The target is a DUF4242 domain-containing protein from a Chloroflexota bacterium, possibly just one domain of it: MLFLVEASVDAANTAALDTLFDAFRRDAARAAGELVEVHVSRNLNRAYVVIEHTDGLGLEATLREQLTFESIDQVRLVGAELADVKAVRGEARFLVEWDFPPTLTMETYLARKKEKAPLYAQIPEVTFLRTYVREDMVKCLCFYDGPDSAAVCRARDIVGAPVHRLSELQGAPVNVG

The starting binder is an antibody Fv: VH: QVQLQQSRAELARPGASVKMSCKASGYTFTKNVIQWVKQRPGQALEWIGYINLGRGETKNNQKFKDKATLTADKSSSTAYMQLSSLTSDDSAVYYCARQEGLGRYWGQGTTLTVSS VL: DIVLTQSPAILSVTPGDSVSLSCRASQSVYQDLHWYQQRSHESPRLLITYADILVSGIPSRFSGNGSGTDFTLNINSVETEDFGMYFCQQEDLLPFTFGGGTKLEIK

Folding the sequences together gives this model.
Amino acid sequence: MLFLVEASVDAANTAALDTLFDAFRRDAARAAGELVEVHVSRNLNRAYVVIEHTDGLGLEATLREQLTFESIDQVRLVGAELADVKAVRGEARFLVEWDFPPTLTMETYLARKKEKAPLYAQIPEVTFLRTYVREDMVKCLCFYDGPDSAAVCRARDIVGAPVHRLSELQGAPVNVG
Amino acid sequence: QVQLQQSRAELARPGASVKMSCKASGYTFTKNVIQWVKQRPGQALEWIGYINLGRGETKNNQKFKDKATLTADKSSSTAYMQLSSLTSDDSAVYYCARQEGLGRYWGQGTTLTVSS
Amino acid sequence: DIVLTQSPAILSVTPGDSVSLSCRASQSVYQDLHWYQQRSHESPRLLITYADILVSGIPSRFSGNGSGTDFTLNINSVETEDFGMYFCQQEDLLPFTFGGGTKLEIK
Repeated sequence: MLFLVEASVDAANTAALDTLFDAFRRDAARAAGELVEVHVSRNLNRAYVVIEHTDGLGLEATLREQLTFESIDQVRLVGAELADVKAVRGEARFLVEWDFPPTLTMETYLARKKEKAPLYAQIPEVTFLRTYVREDMVKCLCFYDGPDSAAVCRARDIVGAPVHRLSELQGAPVNVG
Repeated sequence: QVQLQQSRAELARPGASVKMSCKASGYTFTKNVIQWVKQRPGQALEWIGYINLGRGETKNNQKFKDKATLTADKSSSTAYMQLSSLTSDDSAVYYCARQEGLGRYWGQGTTLTVSS
Repeated sequence: DIVLTQSPAILSVTPGDSVSLSCRASQSVYQDLHWYQQRSHESPRLLITYADILVSGIPSRFSGNGSGTDFTLNINSVETEDFGMYFCQQEDLLPFTFGGGTKLEIK
């Protein structure tokens, strides 16, 4: 199972970020989990930490013993294999969040994703990397590479997907797990 | 075959209140959100709001904030809508709808007639 | 509120004709636009979700396209059971809103 942790951070303080991510890696391991990837939004001052765990039991409690964060939520990886994500660290340049309407189901989301994926060929300078979908259907997080945020917005227009928040990600690479 | 069961037609006087229901039967839904929609004769559909059966959370169209109160009974998978301070403009068919998978399931509608 | 404008208001056709119905949003709804059929004295029936995804059990003569503000519902070779009202709905921004409808009627 995969879990997304979100925390407010000072994106300019790289030493504090390094300390924070080392603590997340250590405490995830102490909870019998594994840190998959970490990203920092420079423009939102927000950290996004993905942790693999067998069942999530005790994960939040263990992390909160020494760490402060706003939320932890179960997510599903879409559009990539977990092993490949673990092998490729910190290369994503952009994150787009879409806050879902309450009527959207996982089945409809996945059907739409499948239908629209080939349309990314129309904007070859942008690469769709992977998506995390919250299992409670609150939002999704889509990772991209591209030359700039305007290109990513054009890619979202091509696939017909909303842009509720767009983050320019800092290079805070996740060690291979 | 899969439909939501809505309560029967209502007759009411101006100024009264009515409460109508929407219940799933013969089907186990995984999505907890129920929407309510109004349709006056010969007119377009109007979205009233939704309620989450599991958490009781609601969102109402501002137009219906003081008109419609959405409630739920989680144990029976039943949503309720109360309409208050009725006027002739409230005479309509009221539908509930619930999303599951790629489908959207609608009740048969409850007709409300408000007459003096 | 997002206003959805449907055109034409009434479309008179002979069975076998192919038709297109328009829905225009007052601002971008991306692809969060859905098409409904409502026959006389019946509940609405979802035909197309997210602009162009055909709902299970809906005949393949129905299709949708569009993104942003301009959307189309297509019916290839209209059948007698297709006569009735057609509505679009957006679910991008609360409150959710419906178009005024297009009546498809026999010529």

The site centres on a target loop, Pro101 to Thr105, and the following helix, which presents Glu107, Thr108, Ala111, Arg112, Glu115 and Lys116. Gly160 and Pro162 lie nearby. Antibody residues carry H: or L: for the heavy or light chain, each numbered sequentially, and target residues have no prefix. However plausible they look, all structures and binding effects here are computed, not measured.

How do L:Y50E, L:D52E and L:D92F change predicted affinity? They probably lower it. In CDR-L2, L:Tyr50 rests against Trp98, Leu104, Thr108 and Arg112, while L:Asp52 forms a salt bridge with Lys116. L:Asp92 only grazes Pro162. The candidate has no reliable pose, but losing the broad aromatic surface may matter.

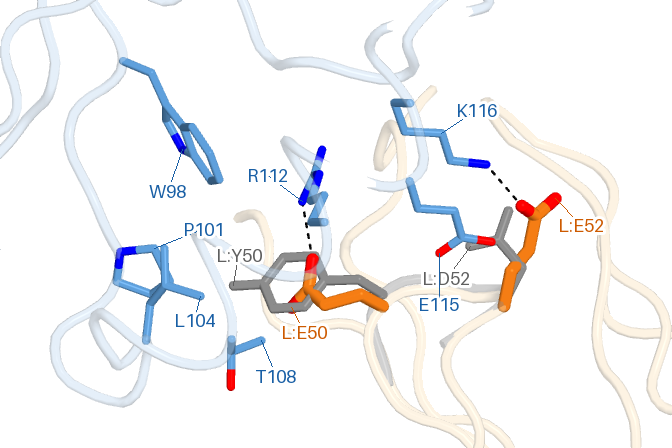
L:Y50E and L:D52E near Trp98, Arg112 and Lys116, with old side chains gray, new ones orange and target residues blue. These views use one predicted model apiece and draw its polar contacts as dashes; the text follows the consensus of the predictions, so the two can differ.

Does predicted binding rise after H:V33I and L:E91R? No, it falls sharply. H:Val33 in CDR-H1 touches Pro102, and L:Glu91 in CDR-L3 hydrogen-bonds to Thr103. No dependable pose emerges. Swapping a hydrogen-bond acceptor for a long, positive donor could disrupt the hold on this loop.

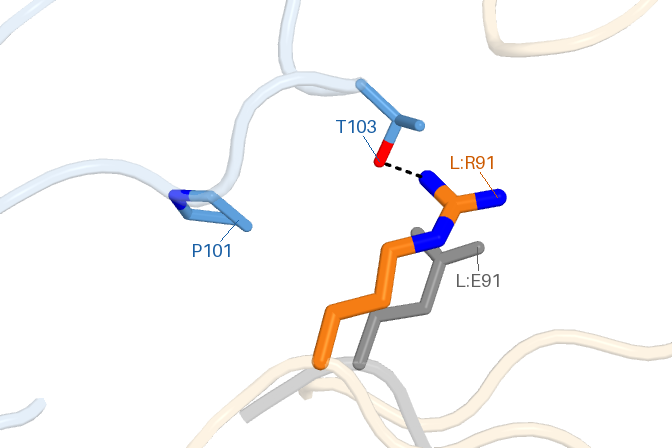
L:E91R beside Pro101 and Thr103.

Could H:Y50R and L:Y30I cost the binder some grip? Yes, the modelled grip loosens greatly. H:Tyr50 in CDR-H2 lies against Pro102, and L:Tyr30 in CDR-L1 against Ala161 and Pro162. Aromatic rings often suit proline, but with the new pose uncertain, neither loss can be singled out.

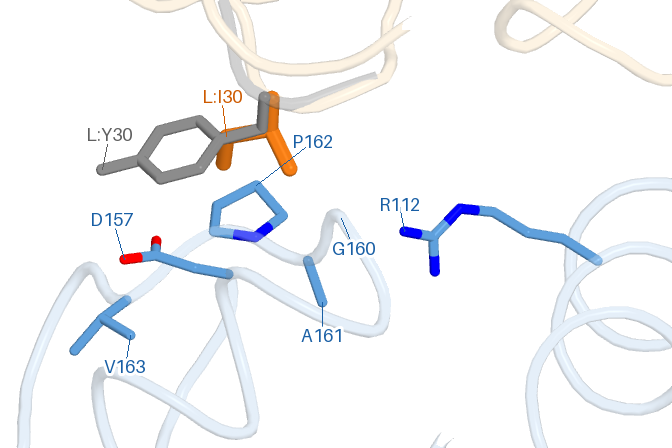
L:Y30I near Gly160, Ala161 and Pro162.

Do H:Q35D and L:D52L make a stronger binder, a weaker one, or no change? A much weaker one is predicted, without a trustworthy pose. H:Gln35 sits against Thr103, where aspartate might bury a charge, and leucine cannot keep the salt bridge from L:Asp52 to Lys116.

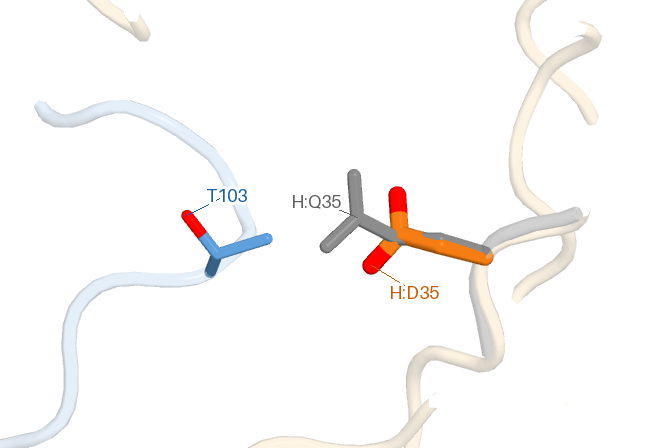
H:Q35D beside Thr103.

What do H:L102E, L:Y30R and L:Y50R do to computed affinity? They lower it steeply. H:Leu102 in CDR-H3 touches Thr108, and the tyrosines cover Pro162 and the helix. All become charged, and L:Arg50 might repel Arg112, although the pose is too uncertain to confirm this.

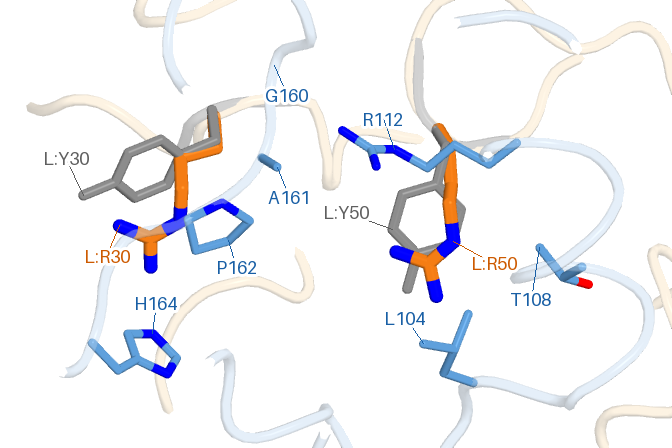
L:Y50R and L:Y30R near Thr108, Arg112 and Pro162.

Is binding expected to rise after H:Y50G and H:R104Y? No, it drops a long way, leaving no convincing pose. Glycine removes the ring that meets Pro102, while H:Arg104 in CDR-H3 only brushes Thr103. The missing ring is a plausible cause.

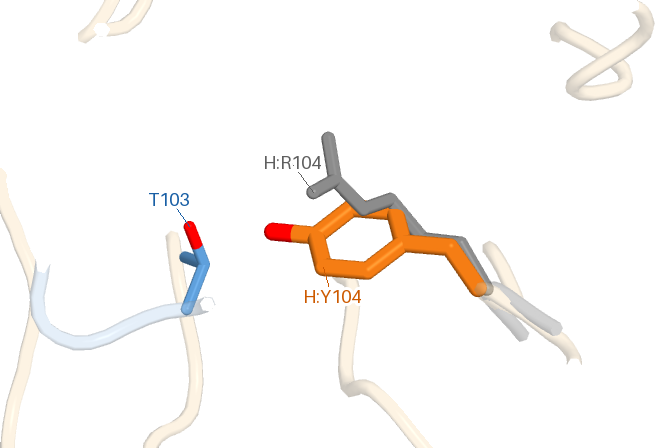
H:R104Y near Thr103.

Might L:Y30N and L:L93E loosen the modelled grip? No, it tightens greatly, and this candidate becomes the current lead. The smaller L:Asn30 keeps Pro162 but releases Ala161, and position L:93 has no lasting contact before or after.

The pose shifts. H:Val33 and H:Tyr50 gain contact with Thr103, while H:Lys31 loses it, along with its hydrogen bonds to the backbone of Pro102 and Leu104. H:Glu100 also comes near the like-charged Glu107. Reseating may underlie the gain, but these mixed changes do not clearly explain its size.

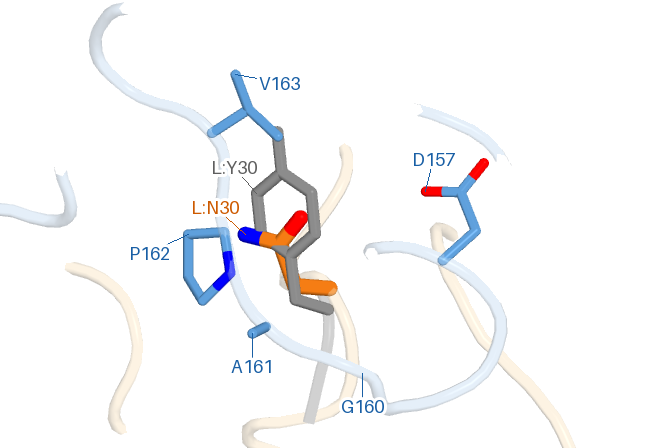
L:Y30N near Ala161 and Pro162.

Where do H:G101P, L:D32E and L:F96L belong: stronger, weaker or unchanged? Stronger, by prediction, so all are carried forward. Longer than aspartate, L:Glu32 turns a faint touch on Pro101 into close contact and forms a salt bridge with Arg112. H:Gly101 made backbone hydrogen bonds to Glu107 and Thr108, whereas H:Pro101 leans on Glu107 and may stiffen CDR-H3. L:Leu96 meets Thr103 as phenylalanine did.

H:Glu100 no longer crowds Glu107, though H:Val33 leaves Thr103 and H:Tyr50 leaves Pro102. Better charge pairing may account for the gain, but no replacement is isolated.

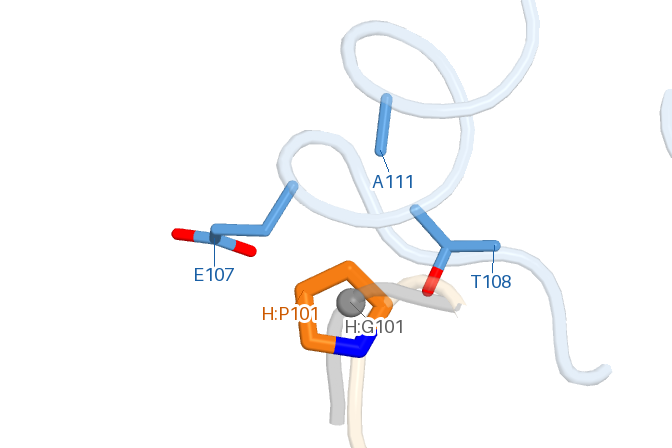
H:G101P beside Glu107, Thr108 and Ala111.

How does predicted affinity respond to H:P101L and L:N30L? It declines steeply. H:Pro101 contacts Glu107 and L:Asn30 contacts Pro162. The leucines yield no reliable pose, perhaps because CDR-H3 loses its constraint or because they fit these spots poorly.

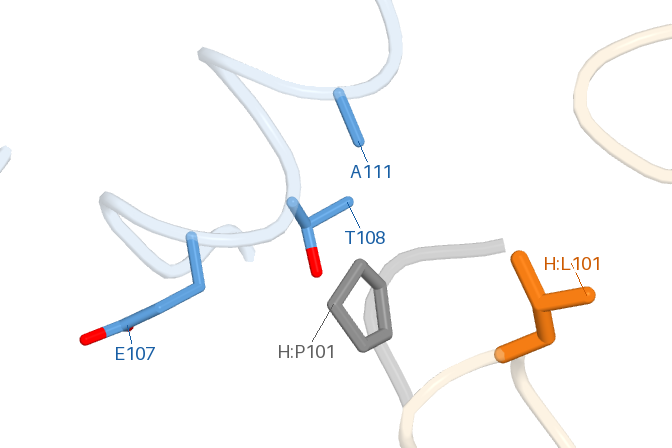
H:P101L beside Glu107, Thr108 and Ala111.

Does computed binding rise with H:Q99H, L:Y50I and L:D52R? No, it falls heavily. In CDR-H3, H:His99 touches Thr103 but lacks glutamine's hydrogen bond to its backbone. L:Ile50 keeps Arg112 and loses Thr108. L:Arg52 gives up the Lys116 salt bridge and holds no steady contact, as might be expected of like charges.

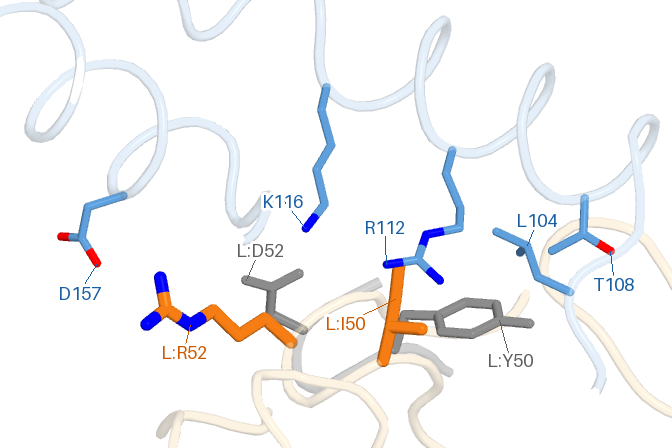
L:Y50I and L:D52R near Thr108, Arg112 and Lys116.

Could H:Y50S, L:D52N and L:I53P weaken the hold? Yes, the predicted grip slackens badly, with no credible pose. Serine removes the ring against Thr103, and asparagine removes the charge paired with Lys116. Proline may distort CDR-L2 where L:Ile53 lies along Glu115 and Lys116.

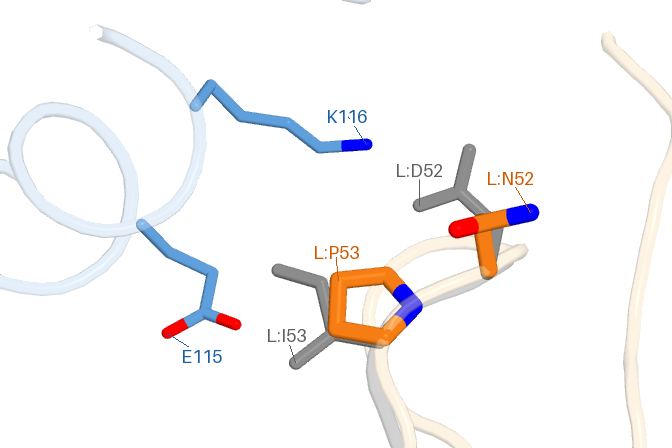
L:I53P and L:D52N beside Glu115 and Lys116.

Which describes the binder with H:K59F, L:Q31L and L:E93Y: stronger, weaker or unchanged? Far weaker, as modelled. L:Gln31 rests on Gly160, whose exposed backbone may prefer a polar neighbour. H:Lys59 and L:Glu93 only skim Pro102. Without a dependable new pose, the cause stays open.

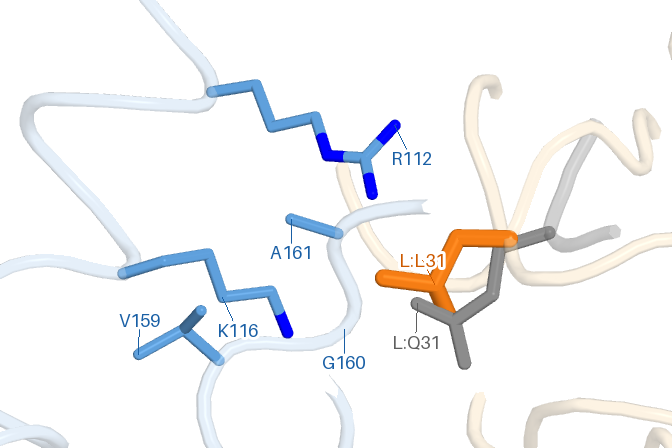
L:Q31L near Lys116, Val159 and Gly160.

How do H:V33I and H:T58I change predicted affinity? They probably raise it, and both join the current lead. H:Val33 has no steady contact at this stage, but the slightly longer isoleucine reaches Thr103 and Thr105. Position H:58 makes no lasting contact either way, so the added packing is the likelier cause. H:V33I lost earlier alongside L:E91R, which casts suspicion on that arginine, although the surrounding design differed.

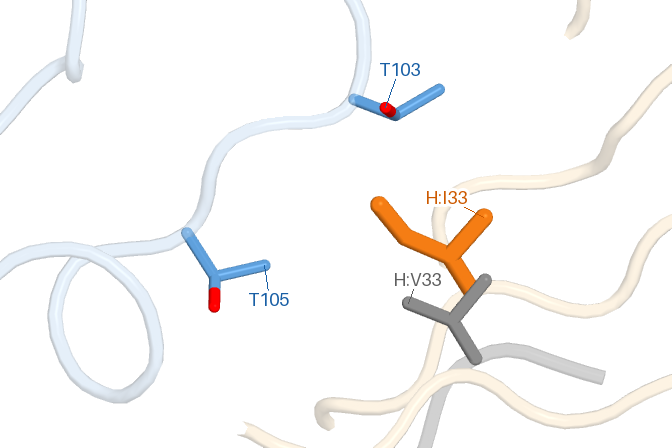
H:V33I beside Thr103 and Thr105.

Does modelled binding rise after H:I33L and L:Y50I? No, it stays roughly flat, and the current lead stands. H:Leu33 keeps Thr103 but loses Thr105, and L:Ile50 keeps Arg112 but loses Thr108. L:Glu91 and L:Leu96 gain packing against Thr103, perhaps compensating. Since L:Y50I is tolerated here, its earlier partners H:Q99H and L:D52R look more responsible for that loss.

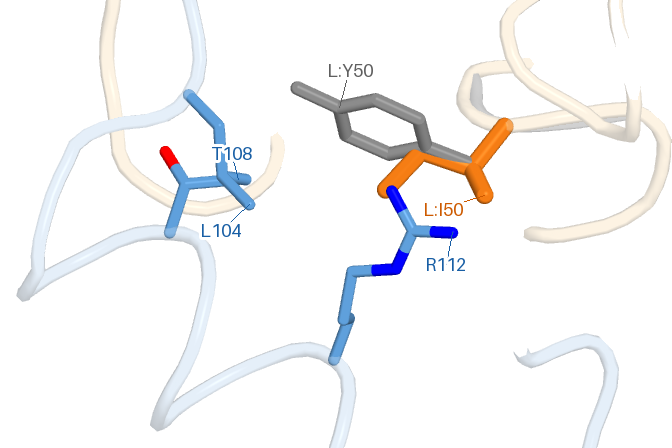
L:Y50I near Leu104, Thr108 and Arg112.

Might H:I33S and L:D52E cost some grip? Yes, the computed grip loosens greatly, and the pose becomes uncertain. Serine is probably too small to cover Thr103 and Thr105 as isoleucine does. Glutamate keeps the charge of L:Asp52, but its extra length may misalign it with Lys116.

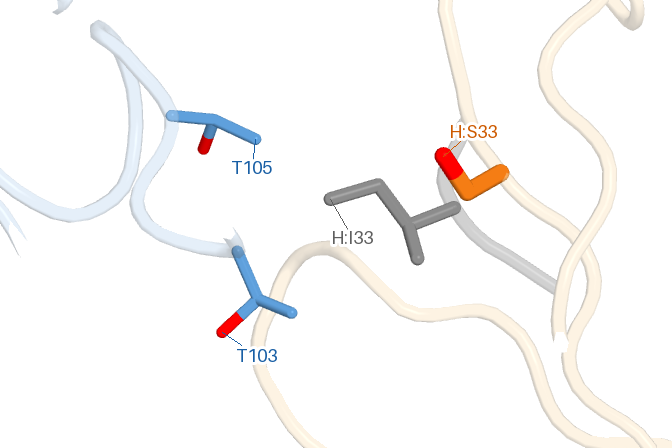
H:I33S beside Thr103 and Thr105.

The best design overall carries H:V33I, H:T58I, H:G101P, L:Y30N, L:D32E, L:L93E and L:F96L. It has a confidently modelled interface and is predicted to bind far better than the start: VH: QVQLQQSRAELARPGASVKMSCKASGYTFTKNIIQWVKQRPGQALEWIGYINLGRGEIKNNQKFKDKATLTADKSSSTAYMQLSSLTSDDSAVYYCARQEPLGRYWGQGTTLTVSS VL: DIVLTQSPAILSVTPGDSVSLSCRASQSVNQELHWYQQRSHESPRLLITYADILVSGIPSRFSGNGSGTDFTLNINSVETEDFGMYFCQQEDELPLTFGGGTKLEIK

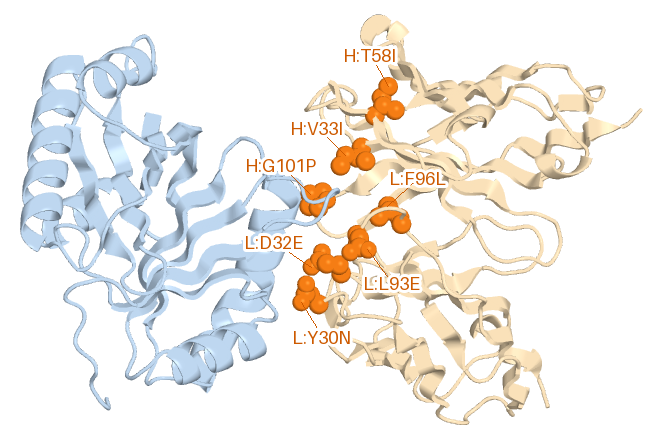
The final complex, with the target pale blue, the binder pale orange and side chains that differ from the start as orange spheres.

The predictions favor a binder that surrounds Thr103 with both packing and hydrogen bonds. That means a sizeable aliphatic side chain at H:33, tyrosine at H:50, and polar partners in H:Gln99 and L:Glu91. Along the helix, they favor acids facing the basic residues, L:Glu32 at Arg112 and L:Asp52 at Lys116. Around these sit H:Pro101 against Glu107, H:Leu102 against Ala111, L:Ile53 along Glu115 and Lys116, and tyrosine or possibly isoleucine at L:50. Toward Gly160 and Pro162, the polar L:Gln31 and L:Asn30 fare well.

They disfavor shrinking H:33 to serine, removing the H:50 ring, putting positive charge opposite Arg112 or Lys116, and replacing L:Asp52, even with glutamate. Because replacements always came in groups, each of these preferences remains an inference.